The target is the cell wall synthesis protein Wag31 from Mycobacteriaceae, possibly just one domain of it: MGDGELTAEDLRNVTFEKPPWGKRGYDEKSVQDFVALAARRLDGRGHLSAEDVRAVRFNKPPFGKRGFDEQQVDALLDDIAAAIADLDA

The starting binder is a nanobody, numbered sequentially along its chain: QVQLVESGGGLVQPGGSLRLSCAASGSTSNVKEMGWYRQAPGEQRESVASMFGETLPLYADSVKGRFTISRDNAKNTVALQMNSLKPEDTAVYYCHALSIYRGSTTDYWGQGTQVTVSS

Every structure and outcome here is a prediction, and none comes from a binding measurement.

What does L58I do in the binder's CDR2, where leucine rests against target H47, L48 and D52? The mutant is predicted to bind more tightly and becomes the template, the design that receives further edits. Isoleucine keeps only the D52 contact in this model, so the contacts do not explain the gain.

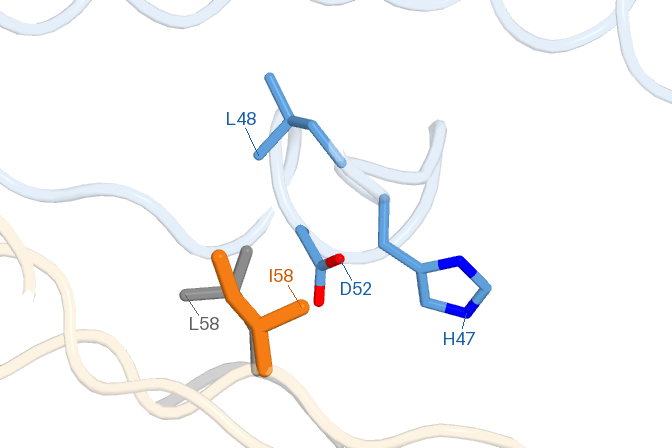
L58I beside target H47, L48 and D52, with the old side chain gray, the new one orange and target residues blue. The close-ups each come from a single predicted structure, whose polar contacts are dashed; only those that persist from model to model count as bonds in the text.

How do F52L, I100N and G103S fare together? In CDR2, F52 lies against target D33, F34 and L37; in CDR3, I100 meets target D33 and A36, and G103 grazes A36. This is a far poorer predicted binder. No reliable pose emerges, and the loss cannot be assigned to one edit.

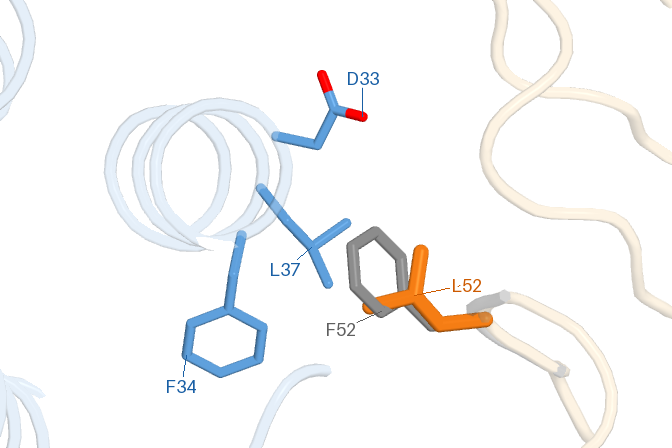
F52L near target D33, F34 and L37, with the mutant laid onto the template's pose.

What about G103F, which puts a ring where glycine only brushes target A36? Predicted binding tightens, and the template takes on the edit. Phenylalanine reaches target L11, R12, V35, A36 and A39, while binder I100 loosens its contact with A36. The ring probably covers a largely nonpolar patch between two helices that glycine leaves exposed.

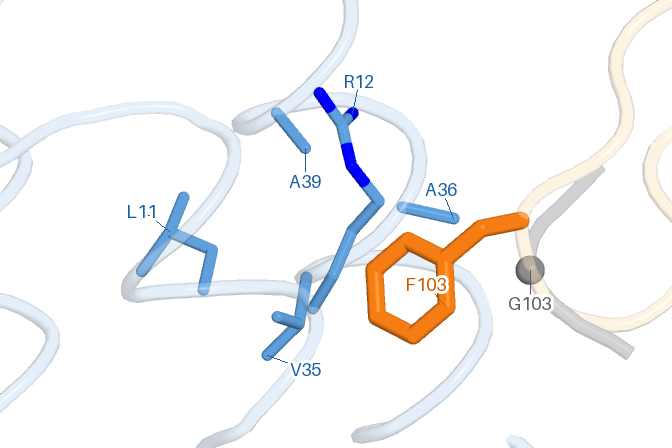
G103F with target L11, R12, V35, A36 and A39.

What follows from combining K32H, E33S and F103L? In CDR1, K32 forms a salt bridge with target D33 near the like-charged K29, and E33 skims target L37 and H47; F103 covers its helical patch. The mutant is predicted to bind far more weakly. Binder H32 hydrogen-bonds to D33, S33 has no lasting contact, and L103 gains target Q32 but loses L11 and A39. Contacts with target H47, E51 and A55 also go. The lost charge pairs and reduced coverage may both matter.

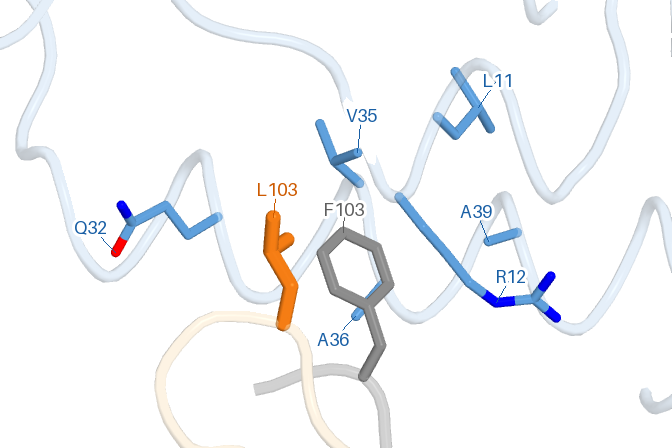
F103L with target L11, R12, Q32, V35, A36 and A39.

How does T55V affect a CDR2 position that has no steady hold on the target? It gives a poorer predicted binder. Valine just reaches target R57, and binder T105 gains a hydrogen bond to target R45, neither of which explains the decline.

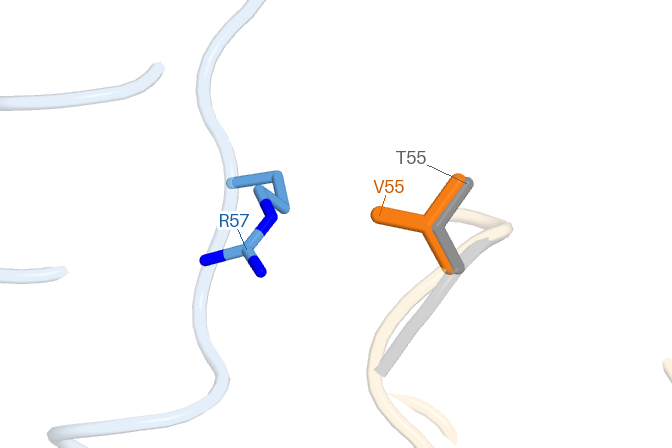
T55V beside target R57.

Does S99E matter, at a CDR3 serine with no lasting target contact? Predicted binding is essentially unchanged, and the template keeps serine. Glutamate finds no partner either, which probably explains the indifference.

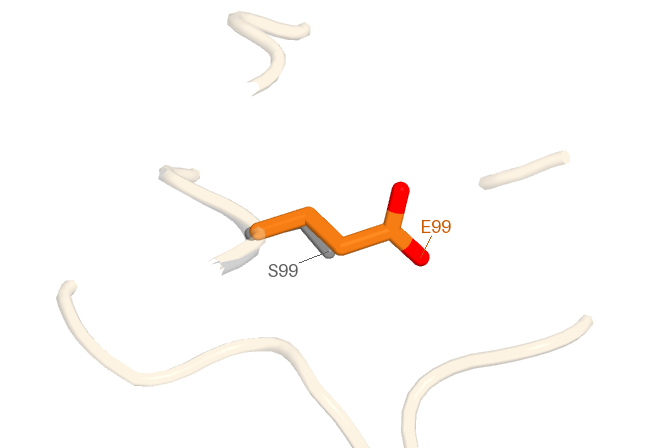
S99E, with no target residue near enough to draw.

What happens with F52L alone, where the ring sits against target D33, F34 and L37? The mutant is predicted to bind much more weakly. Leucine touches the same three residues, but binder K32 loses its salt bridge, binder L56 leaves target A55, and binder D61 nears the like-charged target E51. The broad ring may seat the binder in a way the smaller side chain cannot.

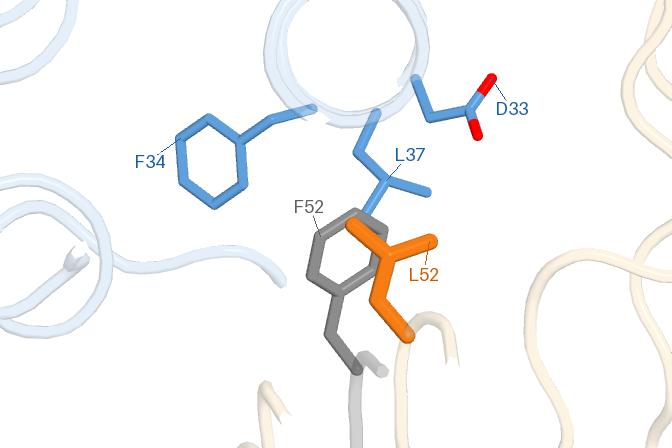
F52L against target D33, F34 and L37.

What comes of L98I, at the CDR3 leucine that leans on target R40? A far poorer predicted binder results. Isoleucine still meets R40, but target H47 loses its hydrogen bond with binder S50 and its contact with binder I58, which the template makes. Branching closer to the backbone may shift how the binder sits.

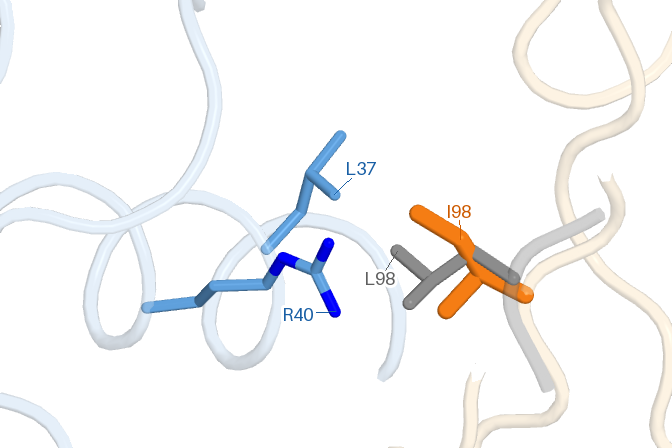
L98I with target L37 and R40.

How does P57K fare, replacing a CDR2 proline that only grazes target D52? The mutant is predicted to bind more weakly. Lysine is just as marginal and forms no salt bridge. Positive charge may be unwelcome near target R57, though the contacts do not show a cause.

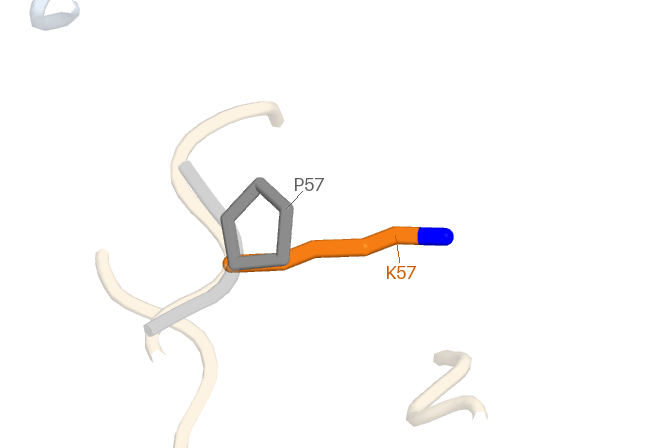
P57K, with no target residue within drawing range.

What is the joint effect of L56Y, L98Y and I100L? Binder L56 rests on target A55 and V56, L98 on target R40, and I100 lightly on target D33 and A36. Predicted binding is far weaker, with no dependable pose. The tyrosines may crowd sites that suit leucine, but the three edits cannot be separated.

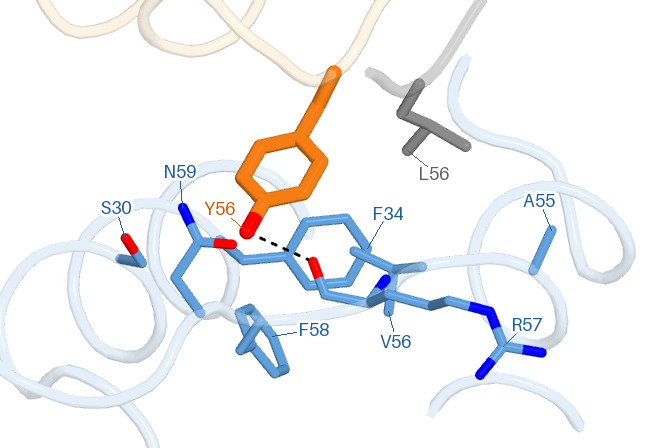
L56Y with target S30, F34 and A55 through N59.

What does H96I change at the base of CDR3, where histidine just reaches target R40? It makes a poorer predicted binder. Isoleucine has no steady target contact, although binder T105 gains a hydrogen bond to target R45. Histidine may help support the loop, since its direct contact is so slight.

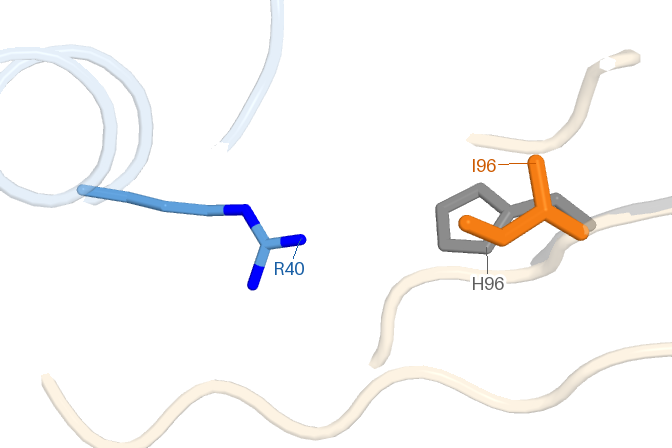
H96I near target R40.

And I100N by itself, where isoleucine lightly touches target D33 and A36? The mutant is predicted to bind far more weakly. No convincing pose is found. Such faint contacts hardly account for this, so isoleucine may help shape CDR3 or shield nonpolar surface in a way asparagine cannot.

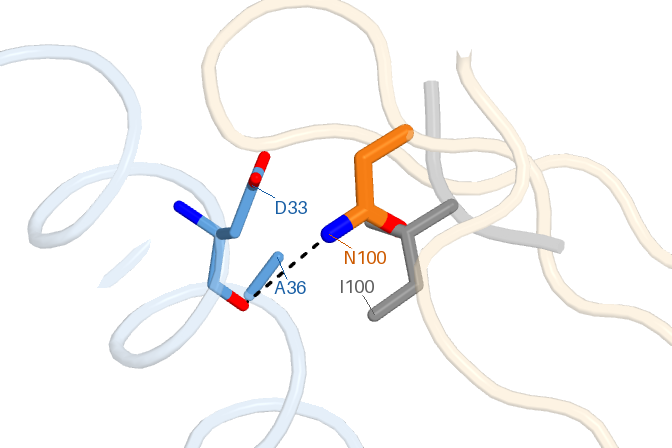
I100N near target D33 and A36.

What do T55V, P57D and S99E do as a set? Binder T55 and S99 have no steady target contacts, and P57 skims target D52. The mutant is a better predicted binder, and all three edits enter the template. V55 now lies against target V56, R57 and F58, with a backbone-to-backbone hydrogen bond to R57. Binder D57 and E99 have no lasting contacts, while T105 gains its bond to target R45. Alone, T55V weakens predicted binding and S99E is neutral, so the gain seems to depend on context. Perhaps aspartate in place of proline lets CDR2 settle against the target loop, but P57D is not tested separately.

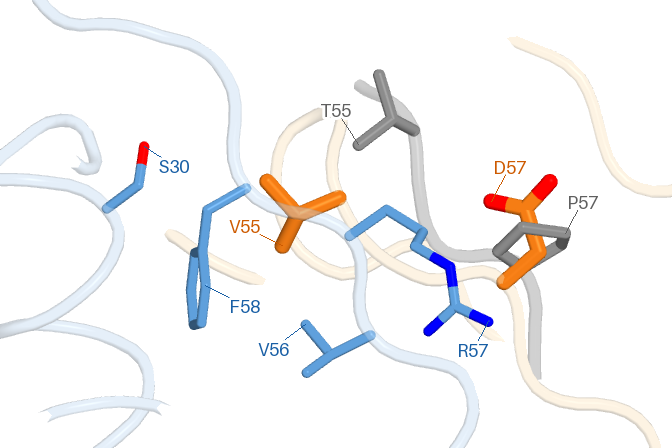
T55V and P57D with target S30, V56, R57 and F58, the old binder laid onto the new pose.

How does the template respond to K32Y, F52I and I58R? Binder K32 pairs with target D33, F52 covers target D33, F34 and L37, and I58 meets target H47 and D52. Predicted binding weakens. Y32 lies against D33, F34 and L37 and hydrogen-bonds to the F34 backbone, while I52 keeps only F34 and L37. R58 forms a salt bridge with D52 but leaves H47. The new contacts apparently fail to offset the lost ones, though no single edit can be blamed.

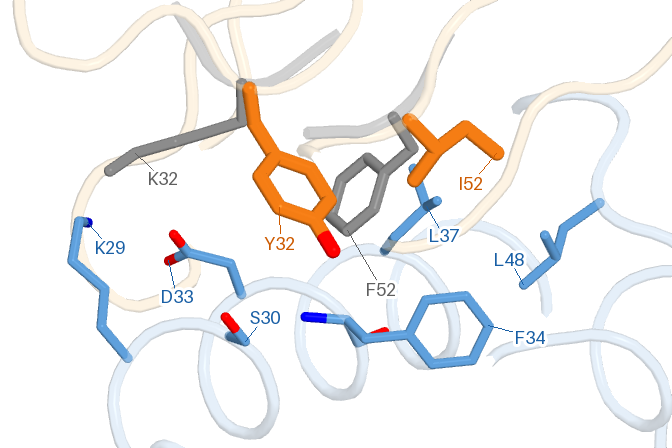
K32Y and F52I with target K29, S30, D33, F34, L37 and L48.

What if V55T, I58L and F103G restore three starting residues? Binder V55 holds target V56 through F58, I58 touches target H47 and D52, and F103 spans the patch around target A36. The result is a much poorer predicted binder. T55 only brushes V56 and R57 and lacks the backbone bond, L58 keeps just D52, and G103 grazes A36. Losing so much nonpolar contact at once is the likely cause.

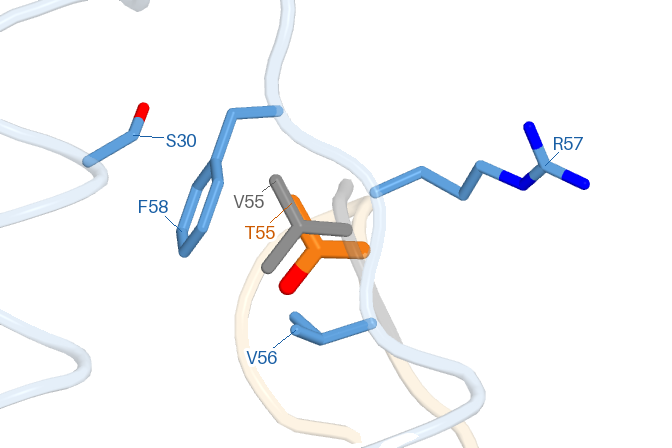
V55T with target S30, V56, R57 and F58.

What does L98H do where leucine lies against target R40? This mutant is predicted to bind far more weakly. It yields no trustworthy pose. Together with L98I, this suggests that the site depends on leucine's particular shape as well as its nonpolar character.

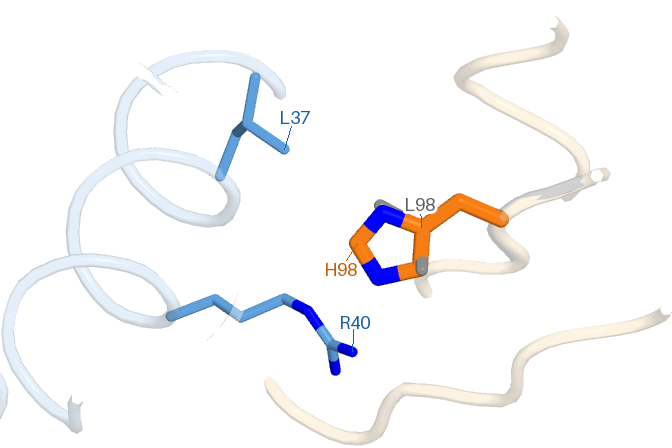
L98H with target L37 and R40.

The best design overall carries T55V, P57D, L58I, S99E and G103F. It is a far better predicted binder than the start, and its interface is modelled with confidence: QVQLVESGGGLVQPGGSLRLSCAASGSTSNVKEMGWYRQAPGEQRESVASMFGEVLDIYADSVKGRFTISRDNAKNTVALQMNSLKPEDTAVYYCHALEIYRFSTTDYWGQGTQVTVSS

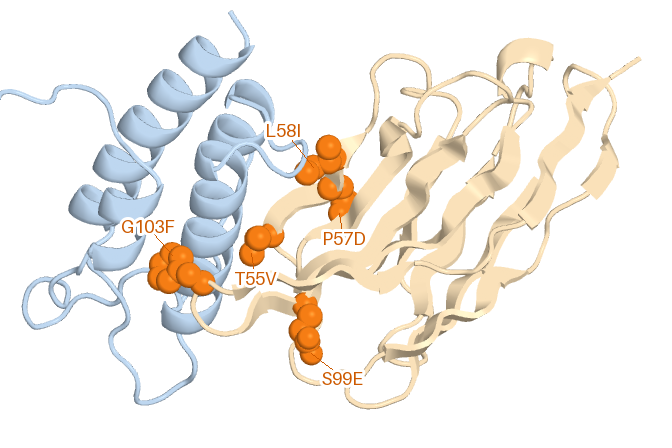
The whole final complex, with the target pale blue, the binder pale orange and side chains that differ from the start as orange spheres.

Against this target, the predictions favor well-fitted nonpolar side chains. They prefer phenylalanine at binder position 103, over target L11, R12, V35, A36 and A39, and another at 52, over target D33, F34 and L37. They also favor leucine at 98 against target R40, and isoleucine at 58 and 100. Binder L56 and V55 cover the target stretch from A55 to F58, although valine is favored only in the company of binder D57 and E99.

Polar contacts surround this core in the best model, most of them never tested singly. Binder K32 pairs with target D33, K64 with target E51, and D107 with target R40 and R45, which binder T105 also hydrogen-bonds. Binder Y37 and S50 hydrogen-bond to target H47.

The predictions argue against leucine at binder position 52, isoleucine or histidine at 98, asparagine at 100, lysine at 57 and isoleucine at 96. Even a conservative swap or a change at a lightly touching residue can be costly, and an edit that is disfavored alone may still belong to a favored combination.